The target is a bacterial polymerase nucleotidyl transferase domain-containing protein.

Target sequence: MALKISLPQKSIHELCQRWQITELSAFGSVLRDDFHPNSDIDLLVTFSPTSDWGLLEHIEIQQELESILGRKVDLISKRAIERSQNWIRRQEILSTAQKIYAQQS

Starting nanobody, numbered sequentially along the chain: QVQLQESGGGLVQPGGSLRLSCAASGFTSGILSMYWVRQAPGEGREWVSVIFFGNGTKAYADSVKGRFTIARDNVKNTLYLLMDSLKSDDTAVYYCAAKVFDSRTRKVRRHWGQGTQVTVSS

Here is the predicted structure of the unmutated complex.
Amino acid sequence: MALKISLPQKSIHELCQRWQITELSAFGSVLRDDFHPNSDIDLLVTFSPTSDWGLLEHIEIQQELESILGRKVDLISKRAIERSQNWIRRQEILSTAQKIYAQQS
Amino acid sequence: QVQLQESGGGLVQPGGSLRLSCAASGFTSGILSMYWVRQAPGEGREWVSVIFFGNGTKAYADSVKGRFTIARDNVKNTLYLLMDSLKSDDTAVYYCAAKVFDSRTRKVRRHWGQGTQVTVSS
């Protein structure tokens, strides 16, 4: 599925490298025809296992992504979704998410 | 490399005030944010307040909002935490921390100070 917006690929790539993000994916309405000009962008993030990032880093990265994308971002940990007891939501998100950045090993 | 040195902790009565300082030295040009974290005996670390250098935005944990103020002095490279209306629940070791972009490795890194004790007691 194609994203319904154009992404500033260079800026996203640089952000992911700075913060040791290993994977960033889009999900939700940004992949569907019901995406609106004012819709939030839903993103899944995975950090390097050697990073010790917590809530403050999550907030800071979300703010940087909002600045880059020019709209509100809902940044969600992929690991939190993988451990969610809501297996219907977990399956829906993980099966439809589209990678927009992946660190090559 | 960045080094952080806290000061200004001590013993204070409930309702009192303190100002904590955190002097940043070494390579400071890559600092993205600075923040305070506290740890009470037998508890995990709790974030207290942050200032983001890019846009100057400040944020506070709900437990300290309205009582604490974060500020910085760019000339002295010093972060402050002004604590008013202190309560016994504020007793903790307070740590200064910074997130720094290291242009050599092109990574964000976290640096910690050693902590300063704040005790609020009658």
């Amino acid at each position: 599925m194609a994203l319904k917006i154009s992404l500033p690929q260079k800026s996203i790539h640089e952000l992911c490298q700075r913060w040791q993000i290993t994977e960033l994916s889009a999900f939700g309405s940004v992949l569907r025809d019901d995406f609106h000009p004012n819709s939030d962008i839903d993103l899944l993030v995975t950090f390097s296992p050697t990073s010790d990032w917590g809530l403050l880093e999550h907030i800071e990265i979300q703010q940087e992504l909002e600045s880059i994308l020019g709209r509100k971002v809902d940044l969600i940990s992929k690991r939190a979704i993988e451990r969610s007891q809501n297996w219907i939501r977990r399956q829906e998100i993980l099966s439809t998410a589209q990678k927009i950045y992946a660190q090559q090993s | 490399q960045v080094q952080l040195q806290e000061s200004g902790g001590g013993l204070v009565q409930p309702g009192g005030s303190l100002r904590l300082s955190c002097a940043a030295s070494g390579f400071t040009s890559g600092i993205l944010s600075m923040y305070w974290v506290r740890q009470a005996p037998g508890e995990g670390r709790e974030w207290v307040s942050v200032i983001f250098f890019g846009n100057g935005t400040k944020a506070y944990a709900d437990s300290v909002k309205g009582r604490f103020t974060i500020a910085r002095d760019n000339v002295k490279n010093t972060l402050y935490l002004l604590m008013d209306s202190l309560k016994s629940d504020d007793t903790a070791v307070y740590y200064c921390a910074a997130k720094v972009f290291d242009s050599r490795t092109r990574k964000v890194r976290r640096h910690w100070g050693q902590g300063t004790q704040v005790t609020v007691s009658s």

All structures and binding effects here are inferred by computation, not observed in experiments.

## Variant 1: F101D

F101D, in CDR3, is predicted to be beneficial. The starting binder's Phe101 rests against target Arg18, and Asp101 keeps that contact while adding a salt bridge. The gain probably comes from giving the positively charged arginine a negative partner. This variant becomes the baseline, the design on which further mutations are made.

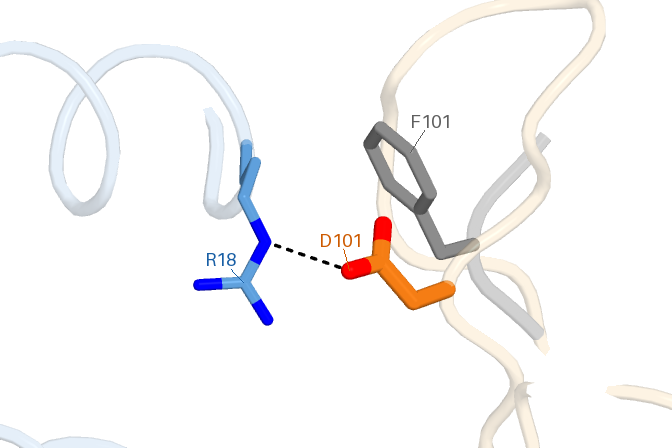
F101D beside target Arg18, with the old side chain in gray, the new one in orange and the target in blue. These views use one predicted model apiece and draw its polar contacts as dashes; some don't hold up in repeat predictions, and the text doesn't count them.

## Variant 2: V108I

V108I, also in CDR3, is predicted to bind worse than the baseline. Both residues make a backbone-to-backbone hydrogen bond with target Arg18 and lie against Arg18 and Trp19. Isoleucine adds a backbone hydrogen bond to target Gln20, but binder Phe52 loses contact with target Ile59. The extra bulk may shift the binder at the expense of packing elsewhere. Val108 stays.

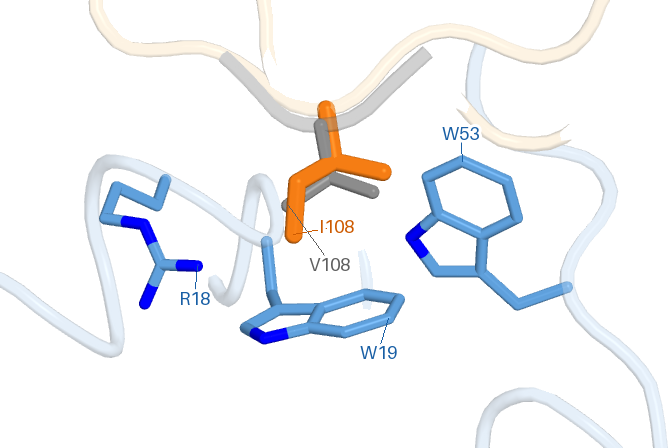
V108I with target Arg18, Trp19 and Trp53.

## Variant 3: N55T

With N55T in CDR2, the modelled interface improves. Asn55 only grazes target Gln63, whereas Thr55 settles against it. Threonine is still polar, but its branched shape and methyl group may offer a better packing surface. N55T joins F101D in the baseline.

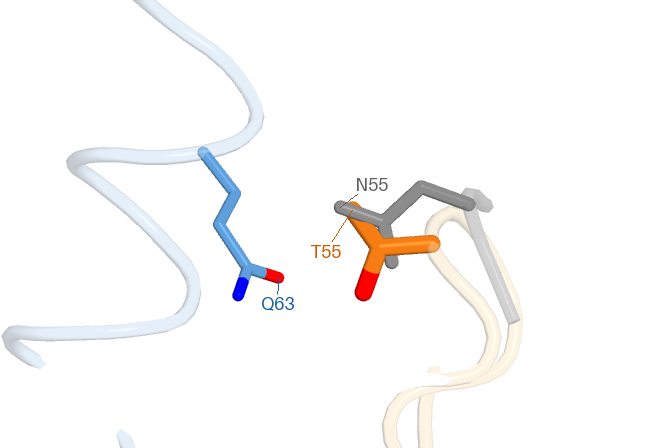
N55T next to target Gln63.

## Variant 4: Y35R

Y35R, in CDR1, is predicted to be strongly deleterious. Tyr35 lies against target Leu56, a natural pairing of an aromatic ring with a nonpolar side chain. With arginine, the binder cannot be placed reliably, so its new contacts are unknown. A charged group is plausibly a poor cover for leucine, and Tyr35 is retained.

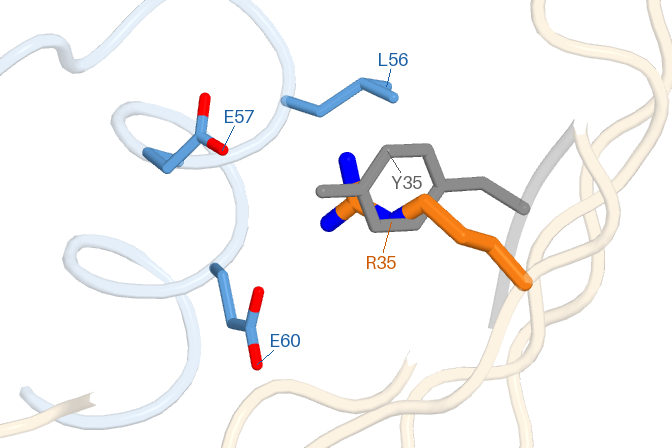
Y35R with target Leu56, Glu57 and Glu60.

## Variant 5: V50F

The CDR2 mutation V50F is inferior by the score and is dropped. Valine and phenylalanine both contact target Leu56, so the larger ring finds no new partner. Elsewhere, binder Lys99 gains packing against target Glu60, while binder Leu32 loses target Trp19. This suggests that making room for the ring disturbs the surrounding fit.

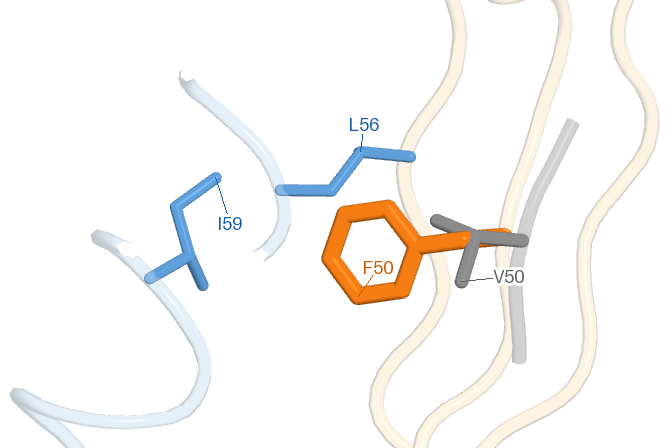
V50F near target Leu56 and Ile59.

## Variant 6: F52G

F52G, in CDR2, makes the nanobody less likely to bind, by the model. Phe52 spreads across Ile59, Glu60 and Gln63 on a target helix. Glycine has no side chain and keeps no lasting contact there. Binder Lys107 gains a contact with target Gln20, but this apparently cannot replace the surface buried by the ring. Phe52 is kept.

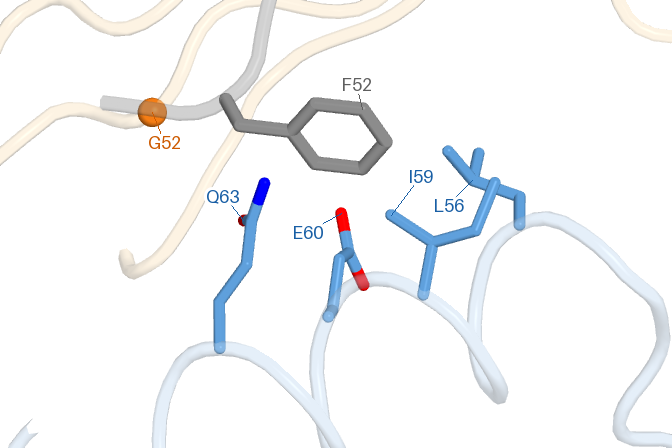
F52G with target Leu56, Ile59, Glu60 and Gln63.

## Variant 7: R110Y

The modelled interface deteriorates with R110Y in CDR3. Arg110 forms salt bridges with target Asp52 and Glu57, hydrogen-bonds to the Asp52 backbone and leans on Trp53. With tyrosine the binder docks differently, and the new residue touches target Leu56 and Glu57 and hydrogen-bonds to Glu60. A neutral ring cannot reproduce the salt bridges, which may help set the binder's orientation. Arg110 remains.

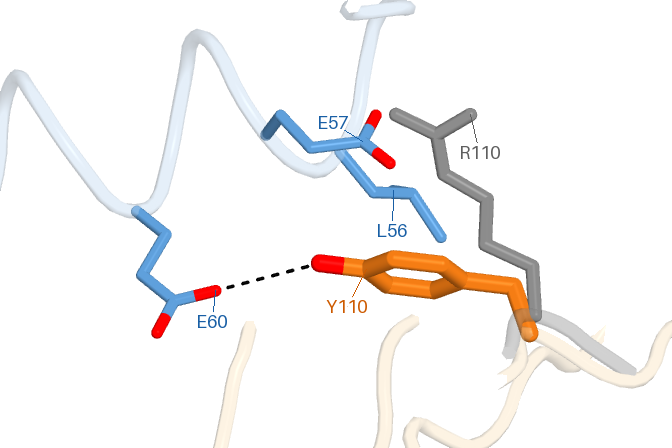
R110Y with target Leu56, Glu57 and Glu60, the old binder superimposed on the new pose.

## Variant 8: S33K

S33K, in CDR1, is predicted to bind far worse and is discarded. Ser33 hydrogen-bonds to target Glu60. Lysine might seem a good partner for that glutamate, yet the model finds no dependable arrangement of the complex. One possibility is that the site lacks room for a long side chain, whatever its charge.

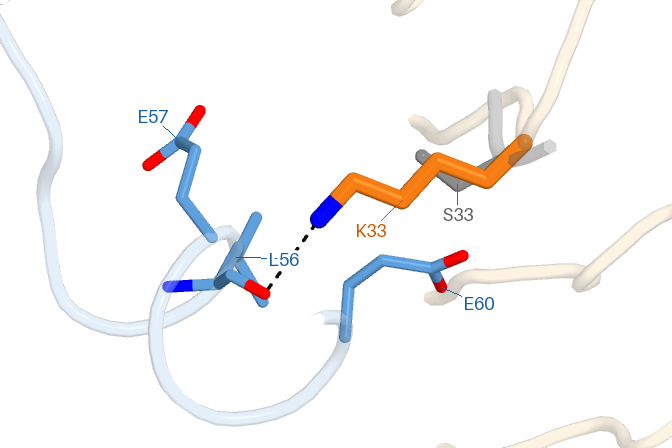
S33K with target Leu56, Glu57 and Glu60.

## Variant 9: L32Y

L32Y, in CDR1, is far inferior by the score. Like leucine, tyrosine contacts target Trp19, and it adds a hydrogen bond to target Arg18. Binder Lys107 also picks up target Gln20, but the salt bridge from binder Asp101 to Arg18 disappears. Tyrosine may compete for the arginine, displacing a more valuable interaction. The baseline keeps Leu32.

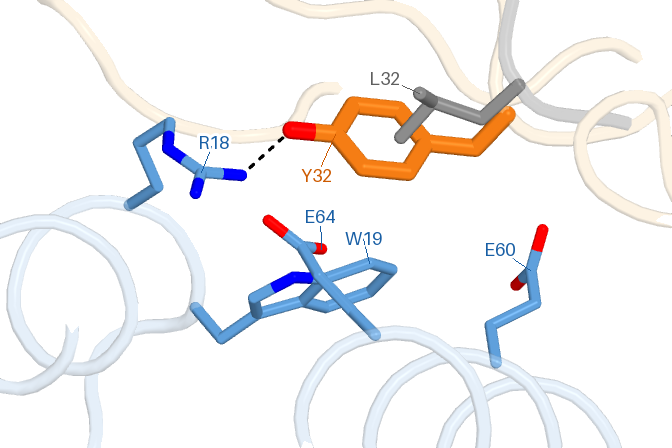
L32Y among target Arg18, Trp19, Glu60 and Glu64.

## Variant 10: S33H

By the model, S33H leaves the nanobody much less likely to bind. It replaces the CDR1 hydroxyl that bonds to target Glu60, and the resulting complex is too uncertain for its contacts to be read. Histidine and lysine differ chemically but are both larger than serine, which supports the idea of a tight site. Ser33 stays.

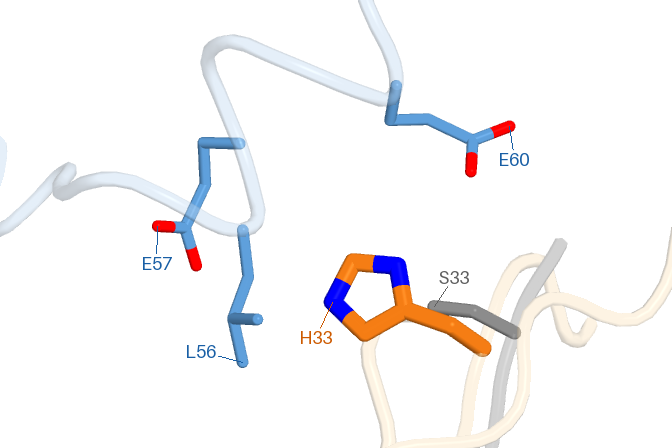
S33H with target Leu56, Glu57 and Glu60.

## Variant 11: K99R

K99R, in CDR3, is predicted to be deleterious and is not kept. Lys99 lies against target Trp19 and Glu57 and forms salt bridges with Glu57 and Glu60. Arginine preserves all of this and also reaches target Leu56, so the contacts do not explain the decline. Its broad guanidinium group may simply fit less comfortably than lysine's compact amine.

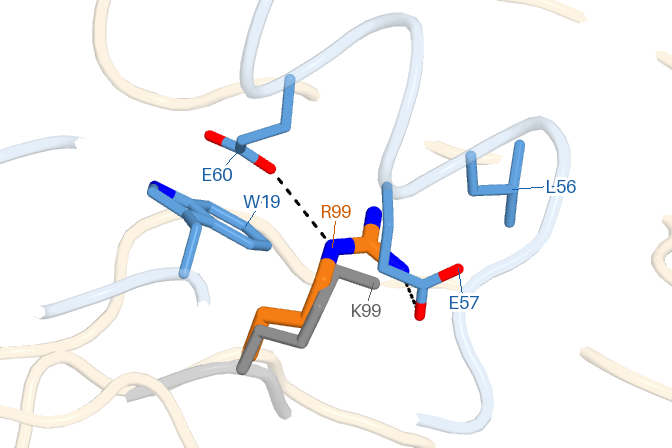
K99R amid target Trp19, Leu56, Glu57 and Glu60.

## Variant 12: D101A

The nanobody carrying D101A is predicted to bind worse. Alanine removes the salt bridge between CDR3 and target Arg18 and makes no stable contact in its place. Aspartate thus outperforms both a large and a small nonpolar residue, pointing to its charge as the useful feature. Asp101 is retained.

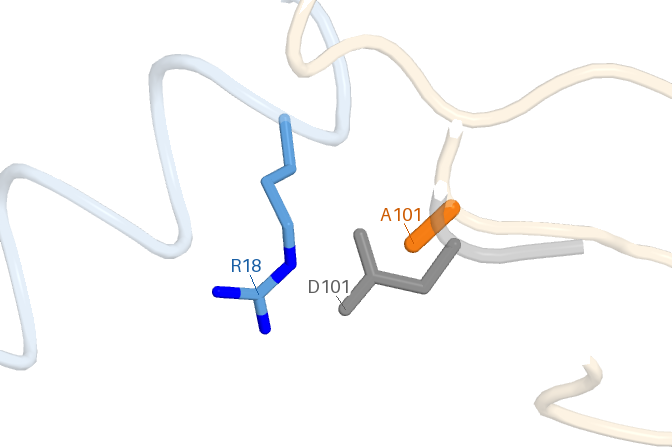
D101A beside target Arg18.

## Variant 13: K58I

K58I, in CDR2, is superior by the score. Neither lysine nor isoleucine consistently touches the target, so direct contacts cannot account for the gain. An effect on the nanobody's own local structure is possible. K58I is carried forward, making the baseline F101D + N55T + K58I.

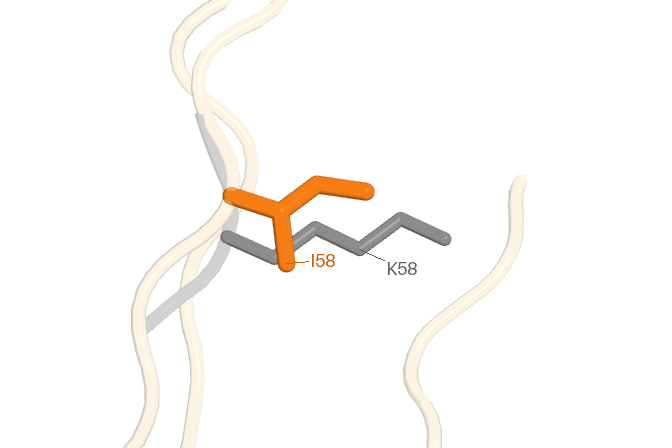
K58I, with no target residue close enough to be drawn.

## Variant 14: L32E

With L32E in CDR1, the modelled interface deteriorates sharply. Leucine's contact with target Trp19 gives way to a salt bridge with Arg18, but the new carboxylate also sits near target Glu60 and Glu64. Binder Thr55 loses both its packing and a hydrogen bond with target Gln63. Charge repulsion and lost packing probably outweigh the new ion pair, and Leu32 remains.

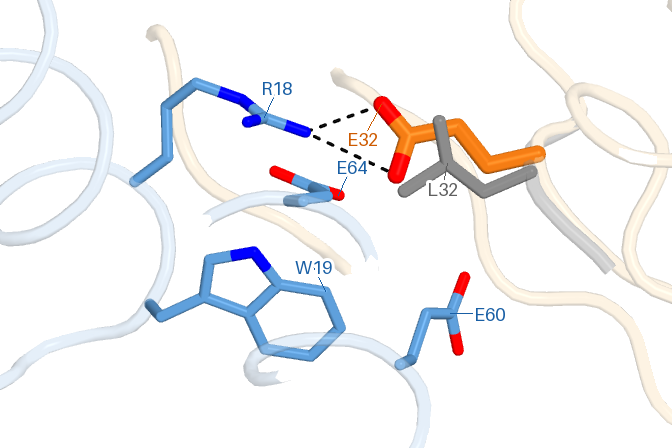
L32E among target Arg18, Trp19, Glu60 and Glu64.

## Variant 15: R106Q

R106Q, in CDR3, is predicted to be neutral. Arginine and glutamine alike only brush target Gln17 and Arg18, so the positive charge seems to matter little at this edge of the interface. The baseline is unchanged.

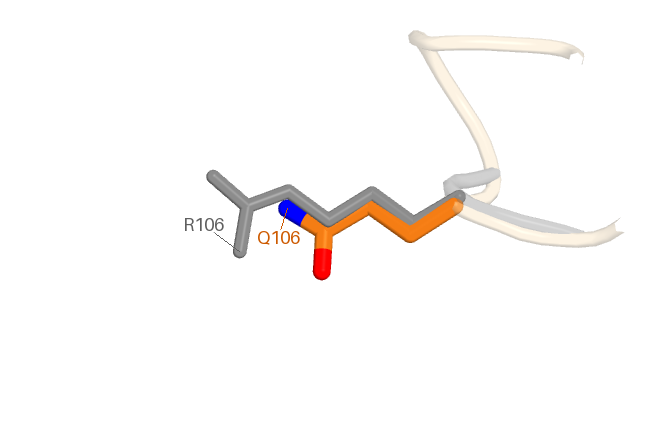
R106Q, with no target residue near enough to appear.

## Variant 16: V100A

V100A, in CDR3, is predicted to bind better and enters the baseline. Neither residue holds a persistent contact with the target, which leaves the cause open. The position lies between binder Lys99 and Asp101, both of which form salt bridges, so a smaller side chain might help the loop present them.

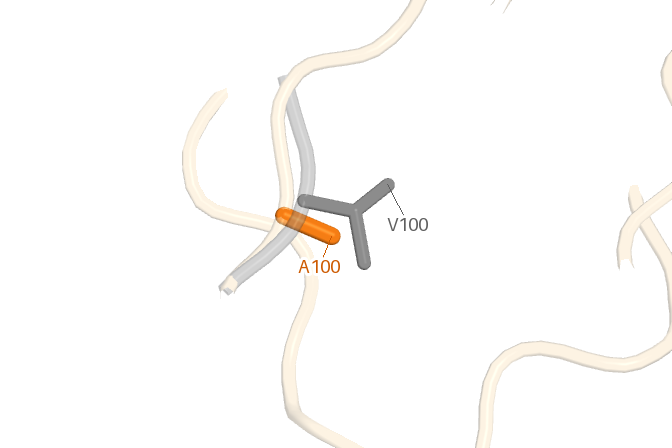
V100A, with no target residue close enough to be shown.

## Variant 17: R106K

R106K is about level with the baseline by the score. In this baseline, Arg106 of CDR3 skims target Glu14 and Arg18, while lysine skims only Arg18. As with glutamine, changing such marginal contacts appears to make little difference. The mutation is not adopted.

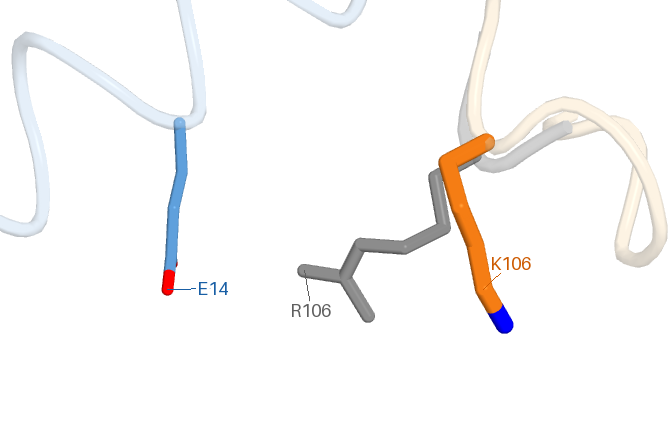
R106K with target Glu14.

## The resulting design

The best design overall is F101D + N55T + K58I + V100A. It is predicted to bind far better than the starting nanobody, and its interface is modelled with confidence.

Final sequence: QVQLQESGGGLVQPGGSLRLSCAASGFTSGILSMYWVRQAPGEGREWVSVIFFGTGTIAYADSVKGRFTIARDNVKNTLYLLMDSLKSDDTAVYYCAAKADDSRTRKVRRHWGQGTQVTVSS

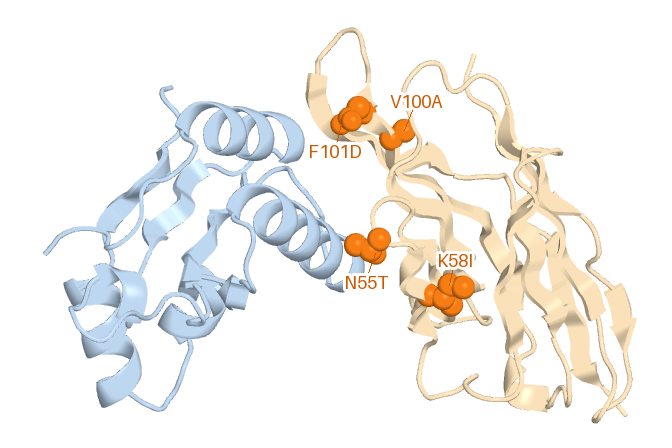
The final complex, with the target in pale blue, the binder in pale orange and the side chains that differ from the start as orange spheres.

## What this target wants from a binder

The predictions favor well-placed complementary charges in CDR3: Asp101 for target Arg18, Lys99 for target Glu57 and Glu60, and Arg110 for target Asp52 and Glu57.

They also favor closely fitted nonpolar packing. Binder Tyr35, Val50 and framework Trp47 gather around target Leu56, and the ring of binder Phe52 covers target Ile59, Glu60 and Gln63. Near target Trp19, the binder's aliphatic Leu32 and Val108 are preferred, with Val108 also bonding to the Arg18 backbone.

Small polar side chains suit binder positions 33 and 55, with serine facing target Glu60 and threonine facing target Gln63. Away from direct contact, the model prefers Ile58 and Ala100 in the binder, while position 106 tolerates arginine, glutamine or lysine.

The predictions argue against extra bulk at binder positions 33, 50, 99 and 108, against giving up the rings at 35 and 52, and against removing the charges at 101 and 110. They also disfavor tyrosine or glutamate at 32, where a new bond to target Arg18 comes with the loss of existing interactions.